Scientist: What is the target, and where does the binder sit?

Colleague: It is a UspA domain-containing protein from Euryarchaeota. Our 63-residue minibinder pairs its third strand with the target's last strand, while its first helix lies against the target's N-terminus and a neighbouring helix. All structures and outcomes here are computed predictions, not laboratory measurements.

Scientist: Here is the target sequence: MRLFNNILVAIDGSDAGERAFLRAVEEARVWDARLHIICVVETGLFSSLPADNTVELMYGVLGREGQESLDKAKLAAAAKGVSSSTHMKQGHAGSEIVALAEQERADLIVVGSHGKSKTDRILIGSVSTFVITHSRVTTMVVRS

And the starting binder: MRFYEIIERLKEEGEVKALEKDEDHIYIHFKTDDGEYIILVPPSNIENIEDYEEYKKILEKRQ

Predicted complex (target, then binder):
Amino acid sequence: MRLFNNILVAIDGSDAGERAFLRAVEEARVWDARLHIICVVETGLFSSLPADNTVELMYGVLGREGQESLDKAKLAAAAKGVSSSTHMKQGHAGSEIVALAEQERADLIVVGSHGKSKTDRILIGSVSTFVITHSRVTTMVVRS
Amino acid sequence: MRFYEIIERLKEEGEVKALEKDEDHIYIHFKTDDGEYIILVPPSNIENIEDYEEYKKILEKRQ
Repeated sequence: MRLFNNILVAIDGSDAGERAFLRAVEEARVWDARLHIICVVETGLFSSLPADNTVELMYGVLGREGQESLDKAKLAAAAKGVSSSTHMKQGHAGSEIVALAEQERADLIVVGSHGKSKTDRILIGSVSTFVITHSRVTTMVVRS
Repeated sequence: MRFYEIIERLKEEGEVKALEKDEDHIYIHFKTDDGEYIILVPPSNIENIEDYEEYKKILEKRQ
């Protein structure tokens, strides 16, 4: 019996995001699952700055970098025998991840985390916290 | 799905280090050769949740 059939992973260019991606690919390979890869350009990154052409150009750069990351991730998954669909979104990262998970009927969400705690208790970042509190989908959080 | 099935399948990939539970999730502390993870499973996704207490006792005795 397959434990997971539809896996969604979020990438953001961080080391934790890369580890989340690699784990999600391995889970997709092990379970012969569908893999969805999402990258979100957060629309609040420059909200403290005056809206002008410079801010618009910065979001354009982030969007192109995000698409490049998705293209690389798709090729890396394919090299391991895992076909995938890629998704570029703009908005609030946690909300977009939860929405896509519902849309694609994901049964596993994989996300990275920036933990601070030295205890055995769970300590997760704001995106991961949003996902686990707003979704009923089993979620794997990368600690290290 | 049943709780023991999750644990048995995860053990094929790595090691279950610890189990915790609250009203919202079961927390599975999972380790592989490539890293450490926490798997958060809503109780509504689990059949026969009573198996959790048995497995937790087993893990605690391994200290």

Each candidate makes substitutions in the template, the best binder so far. What does E5L+L40F do?

Colleague: Computed binding holds level, so the template stays. On strand 3, F40 keeps leucine's contact with target I132 and backbone hydrogen bond to target T139, and also reaches target I124 and V141. However, binder Y27 leaves target I122, and position 5 loses its faint touch on target M1.

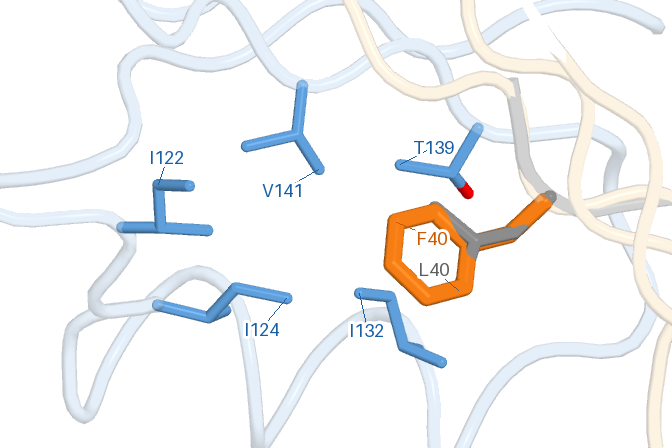
L40F near target I124, I132, T139 and V141, with the old side chain gray, the new one orange and target residues blue. Dashes in these pictures mark polar contacts in a single prediction; some don't hold up in repeat predictions, and the text doesn't count them.

Scientist: What about E20R, on strand 1?

Colleague: Computed binding goes down. The glutamate grazes target R121, whereas arginine finds no lasting partner. Placing a positive charge near another may contribute.

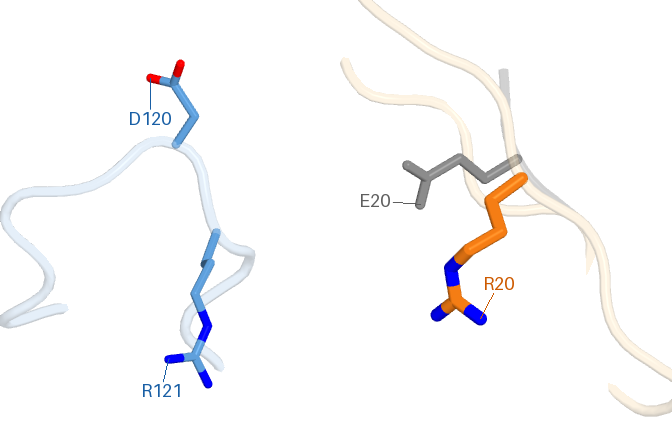
E20R beside target D120 and R121.

Scientist: And E20Y?

Colleague: The modelled interface deteriorates. Tyrosine also loses the touch on target R121, and since it is uncharged, repulsion cannot explain both results. In both candidates, binder T32 loses its hydrogen bond to target R23.

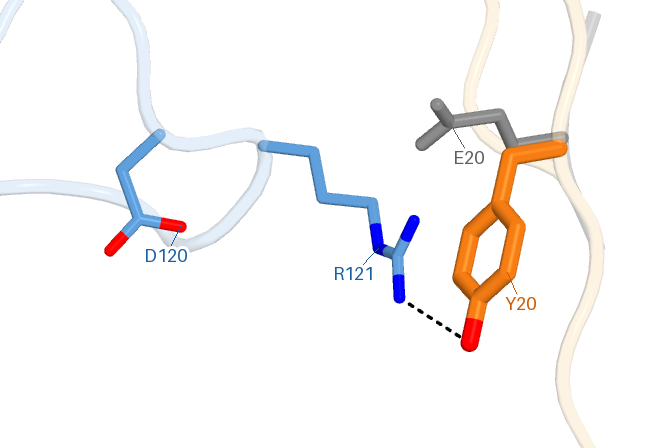
E20Y beside target D120 and R121.

Scientist: How does E5Q fare, in helix 1?

Colleague: It makes little difference. Glutamate skims target M1, and glutamine skims target M1 and L3. Binder T32 loses its hydrogen bond here too, so that loss alone is unlikely to explain the setbacks at position 20.

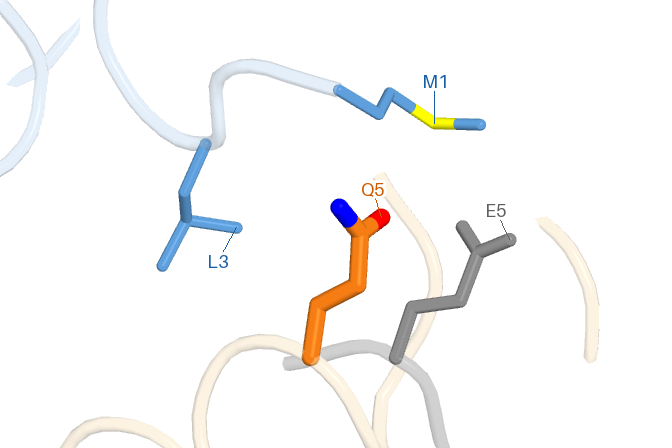
E5Q near target M1 and L3.

Scientist: And its neighbour, I6Y?

Colleague: The modelled interface is no better or worse. Isoleucine rests on target L3, and the larger ring adds target F4 and W31. Meanwhile, binder T32 and D34 lose their polar links to target R23, possibly offsetting the extra packing.

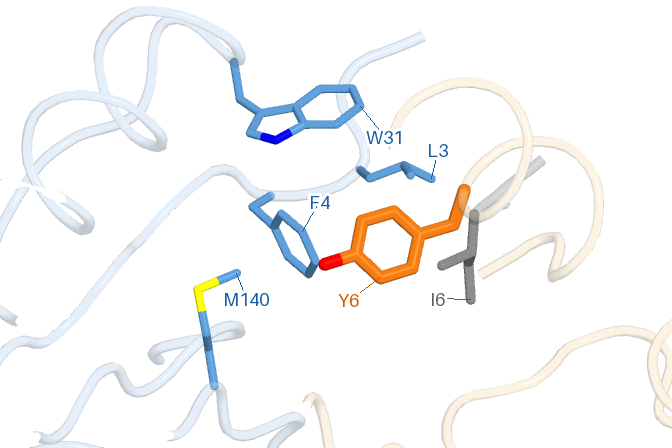
I6Y among target L3, F4, W31 and M140.

Scientist: What happens with I38Y, on strand 3?

Colleague: Computed binding drops. Tyrosine retains the backbone pairing with target V141 and the packing against target I122 and R143, and adds target R121. The contacts give no clear cause, though a compact, beta-branched side chain may suit this strand better.

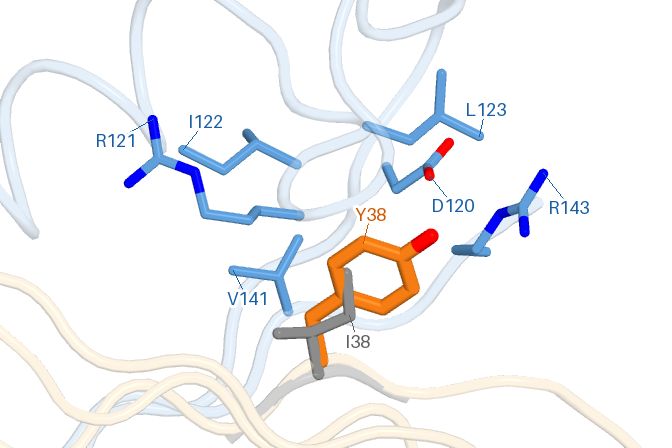
I38Y with target R121, I122, V141 and R143.

Scientist: What about R9E+E13N, in helix 1?

Colleague: Computed binding is essentially unchanged. E9 keeps arginine's contact with target W31, but trades its hydrogen bond to the backbone of target M1 for packing against target M1 and L3. N13 removes a negative charge near target E27, yet only brushes target V30, where glutamate packs.

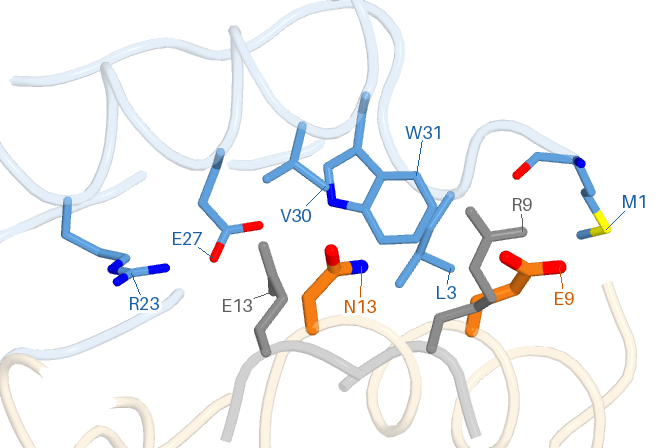
R9E+E13N near target M1, L3, E27, V30 and W31.

Scientist: And E36D+Y37K, on strand 3?

Colleague: The prediction stays about even. D36 keeps the backbone pairing with target R143 but loses that with target S144. Like tyrosine, K37 lies against target R23, M140 and V142. Its long hydrocarbon stem may stand in for the ring, despite bringing positive charge near that arginine.

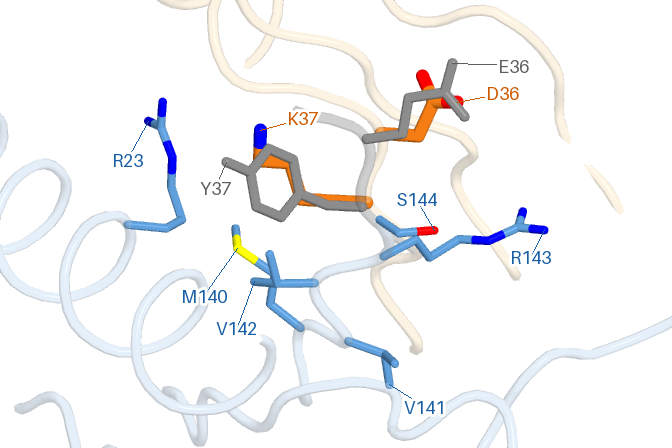
E36D+Y37K with target R23, M140, V142, R143 and S144.

Scientist: What does E13F do?

Colleague: It worsens the modelled interface. Phenylalanine removes the like-charge pairing with target E27, keeps target V30 and adds target W31. That looks favorable, so the contacts don't account for the result.

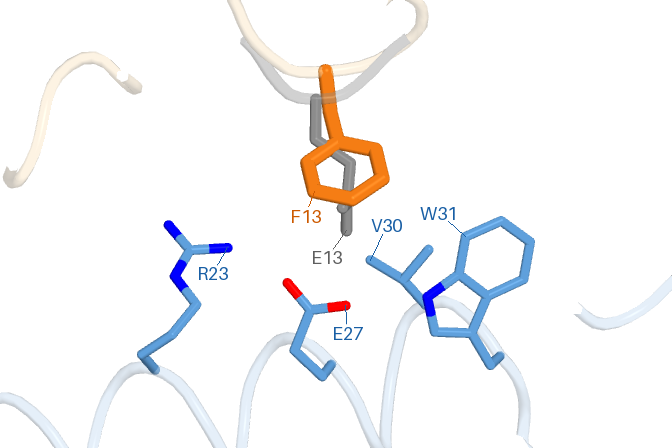
E13F near target E27, V30 and W31.

Scientist: How about L40F+V41F?

Colleague: Computed binding hardly moves. F40 again adds target I124 and V141, and F41 settles against target F4 and T138, where valine only grazes the latter. Binder Y27 and I38 both lose target I122, so the rings may just redistribute packing.

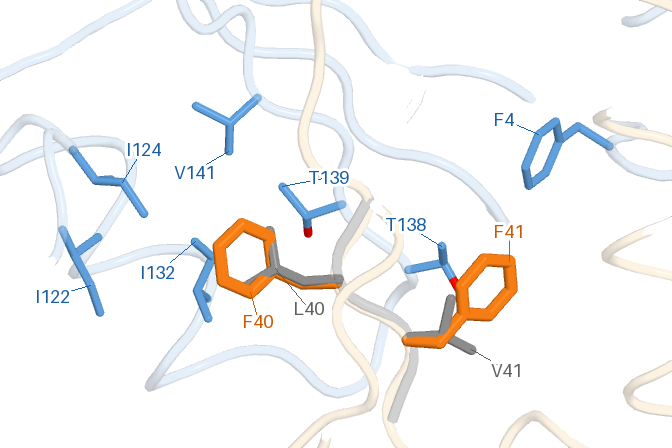
L40F+V41F among target F4, I124, I132, T138 and V141.

Scientist: And E13D+E20S?

Colleague: It comes out level with the template. D13 gives up target V30 and remains near target E27, but forms a salt bridge with target R23 as binder D34 loses its own. S20 has no stable contact. Either serine is tolerated there or D13 compensates.

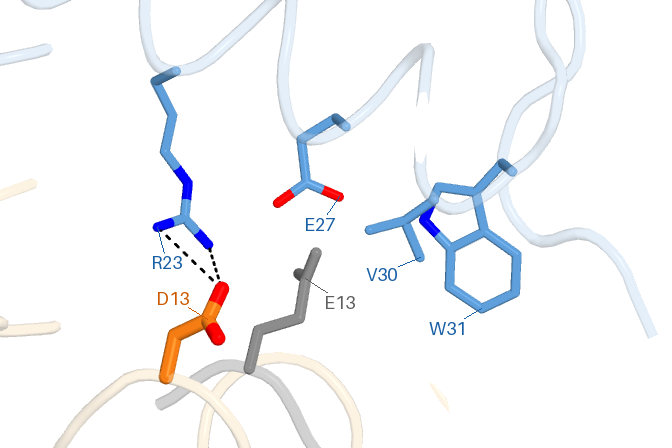
E13D with target R23, E27, V30 and W31.

Scientist: What does E20L give?

Colleague: Computed binding falls sharply. Leucine loses the light contact with target R121, and the shifts elsewhere match those with tyrosine. Nothing in the contacts explains why this fall is so much larger.

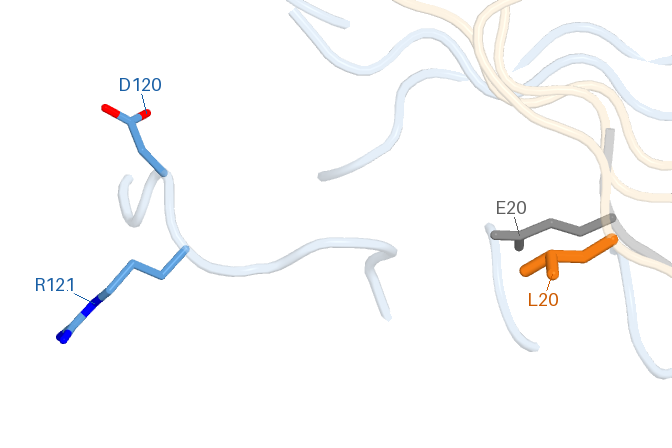
E20L beside target D120 and R121.

Scientist: And Y27N, on strand 2?

Colleague: The modelled interface holds steady. The small asparagine loses tyrosine's packing against target I122, and binder I38 lets go of that residue too. This suggests that covering target I122 is optional, which weakens the idea that losing it offsets the gains of F40.

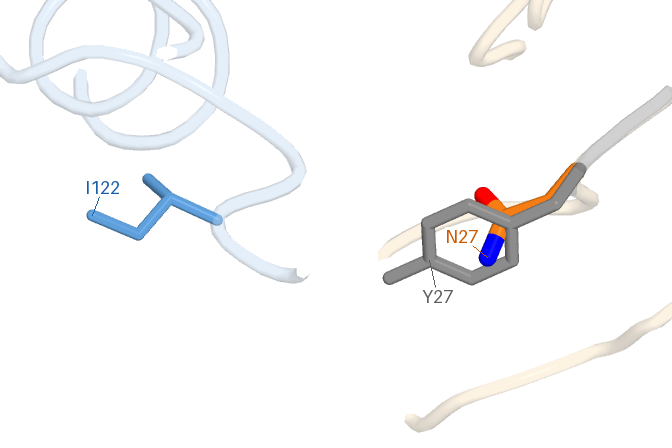
Y27N near target I122.

Scientist: What about L40I?

Colleague: Computed binding goes up, and this candidate becomes the template. Like leucine, isoleucine sits against target I132 and pairs its backbone with target T139. Elsewhere, binder M1 gains target M1, and binder R9 gains target L3. Beta-branched residues favor strands, so I40 may steady the pairing in a way that leucine and phenylalanine do not.

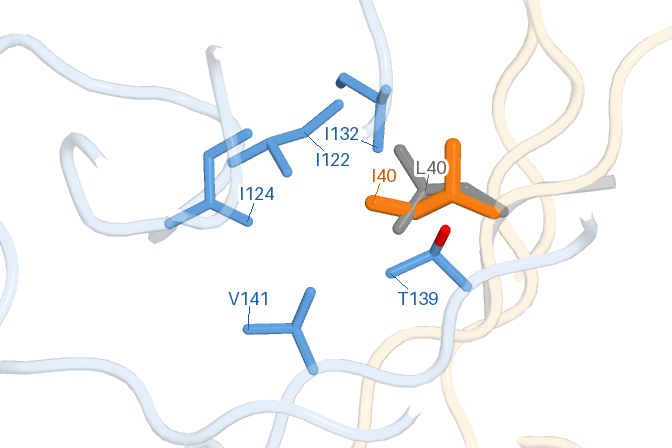
L40I with target I124, I132, T139 and V141.

Scientist: On that template, what does E5D+S44E do?

Colleague: The modelled interface improves, so both substitutions join I40 in the template. In the loop after strand 3, serine has no regular partner, but the longer, negative E44 forms a salt bridge with target R136. Binder D24 gains a backbone hydrogen bond to the same arginine. The shorter D5 eases off target M1, while binder R9 leaves that residue and bridges to target E27. The E44 salt bridge is a plausible cause, but neither substitution is tested alone.

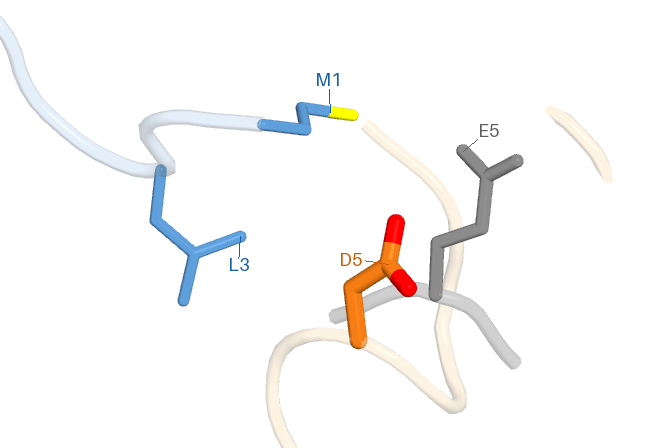
E5D near target M1 and L3.

Scientist: How does I6L compare?

Colleague: Computed binding stays much the same, and the template is kept. Isoleucine now only skims target L3, and leucine merely brushes target L3 and F4, so little changes between these similar hydrophobic residues.

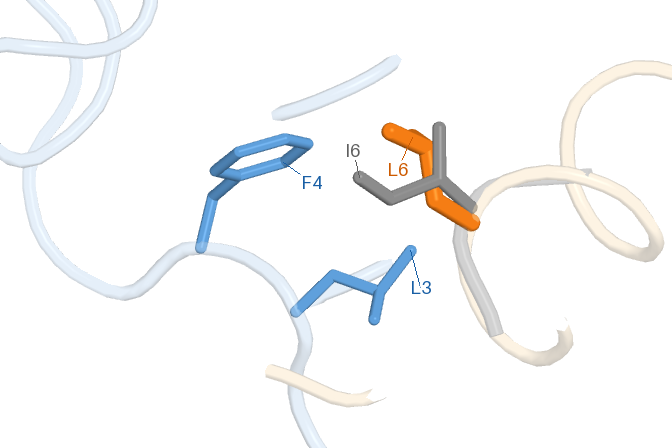
I6L near target L3 and F4.

Scientist: And K11F+Y37F?

Colleague: The modelled interface deteriorates. Without the hydroxyl, F37 keeps target R23 and V142 but loses target M140. Position 11, in helix 1, has no lasting target contact either way, though replacing a charge with a hydrophobic ring could disturb the binder itself. Either substitution could be responsible.

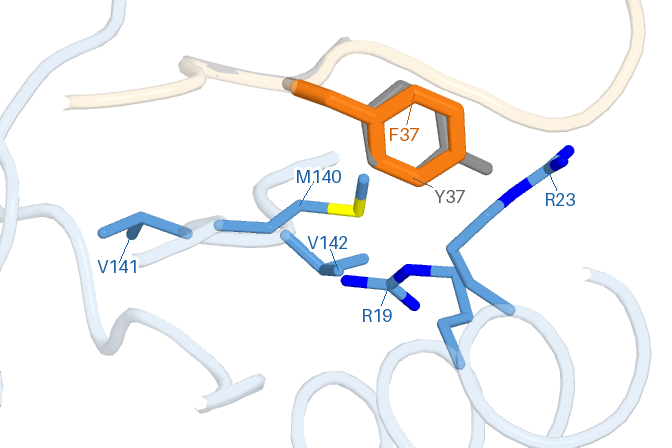
Y37F with target R23, M140 and V142.

Scientist: What about D5L+D24K?

Colleague: Computed binding declines. L5 sits more firmly on target M1 than aspartate does, but K24, in a loop, loses the backbone hydrogen bond to target R136. A positive charge may be unwelcome near that arginine, although its effect isn't isolated.

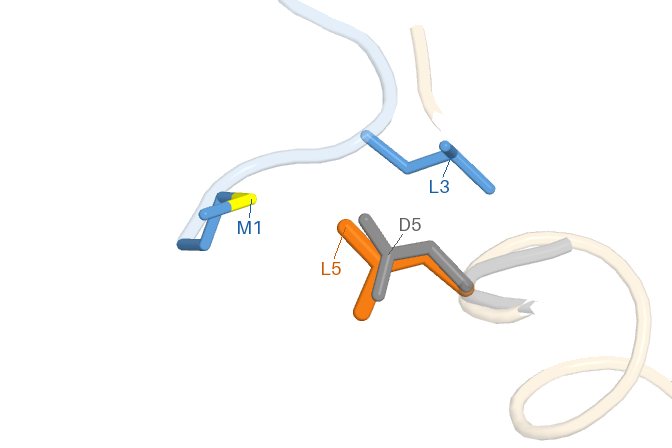
D5L beside target M1 and L3.

Scientist: And D5L+H29Y?

Colleague: Here too, computed binding goes down. L5 again rests on target M1, while Y29, on strand 2, loses histidine's slight touch on target R143. The shared D5L is a suspect, but it never appears alone, and leucine is tolerated there in E5L+L40F.

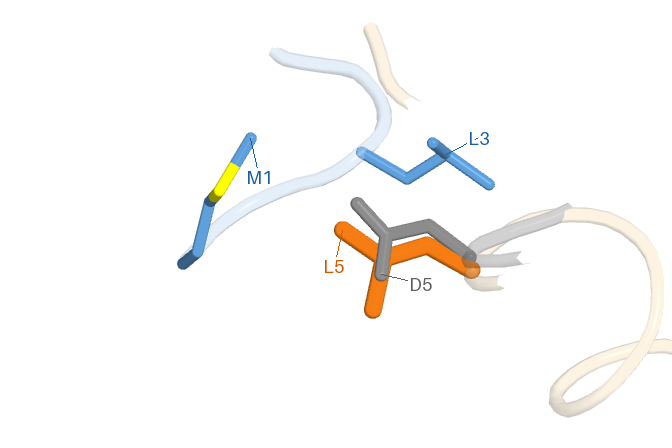
D5L with target M1 and L3.

Scientist: Which design is best overall?

Colleague: The one carrying E5D+L40I+S44E, with higher computed binding than the start and a confidently predicted interface. Its sequence is: MRFYDIIERLKEEGEVKALEKDEDHIYIHFKTDDGEYIIIVPPENIENIEDYEEYKKILEKRQ

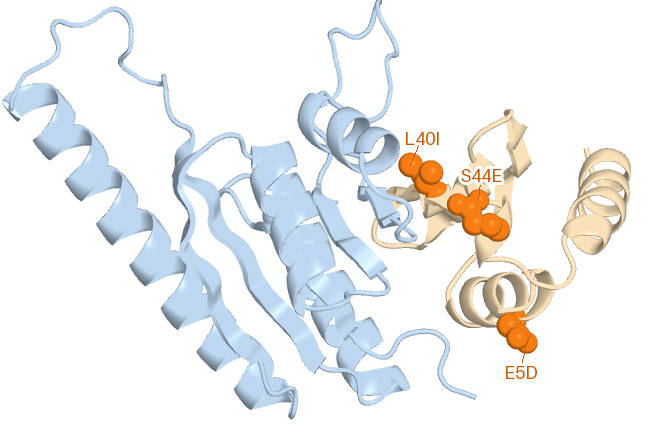
The final complex, with the target pale blue, the binder pale orange and the side chains of E5D+L40I+S44E as orange spheres.

Scientist: So what does this target want from a binder?

Colleague: The predictions favor a paired strand, with the backbones of binder E36, I38 and I40 bonded to target R143, V141 and T139. Isoleucine is preferred at 38 and 40. Around them, binder Y37 and I39 cover target M140, and binder H25 holds target I132.

Beyond the strand, the favored design surrounds target R136 with acidic and polar residues: binder E44, D24 and N45. In helix 1, binder R9 lies across target L3, V30 and W31 and bridges to target E27, while binder E13 bridges to target R23, though other polar residues appear tolerated at both positions.

The predictions argue against phenylalanine at binder position 13, tyrosine at 38, and arginine, tyrosine or especially leucine at 20. Larger rings often touch more of this target without raising computed binding, so compact strand residues and complementary loop charges look like the better choice.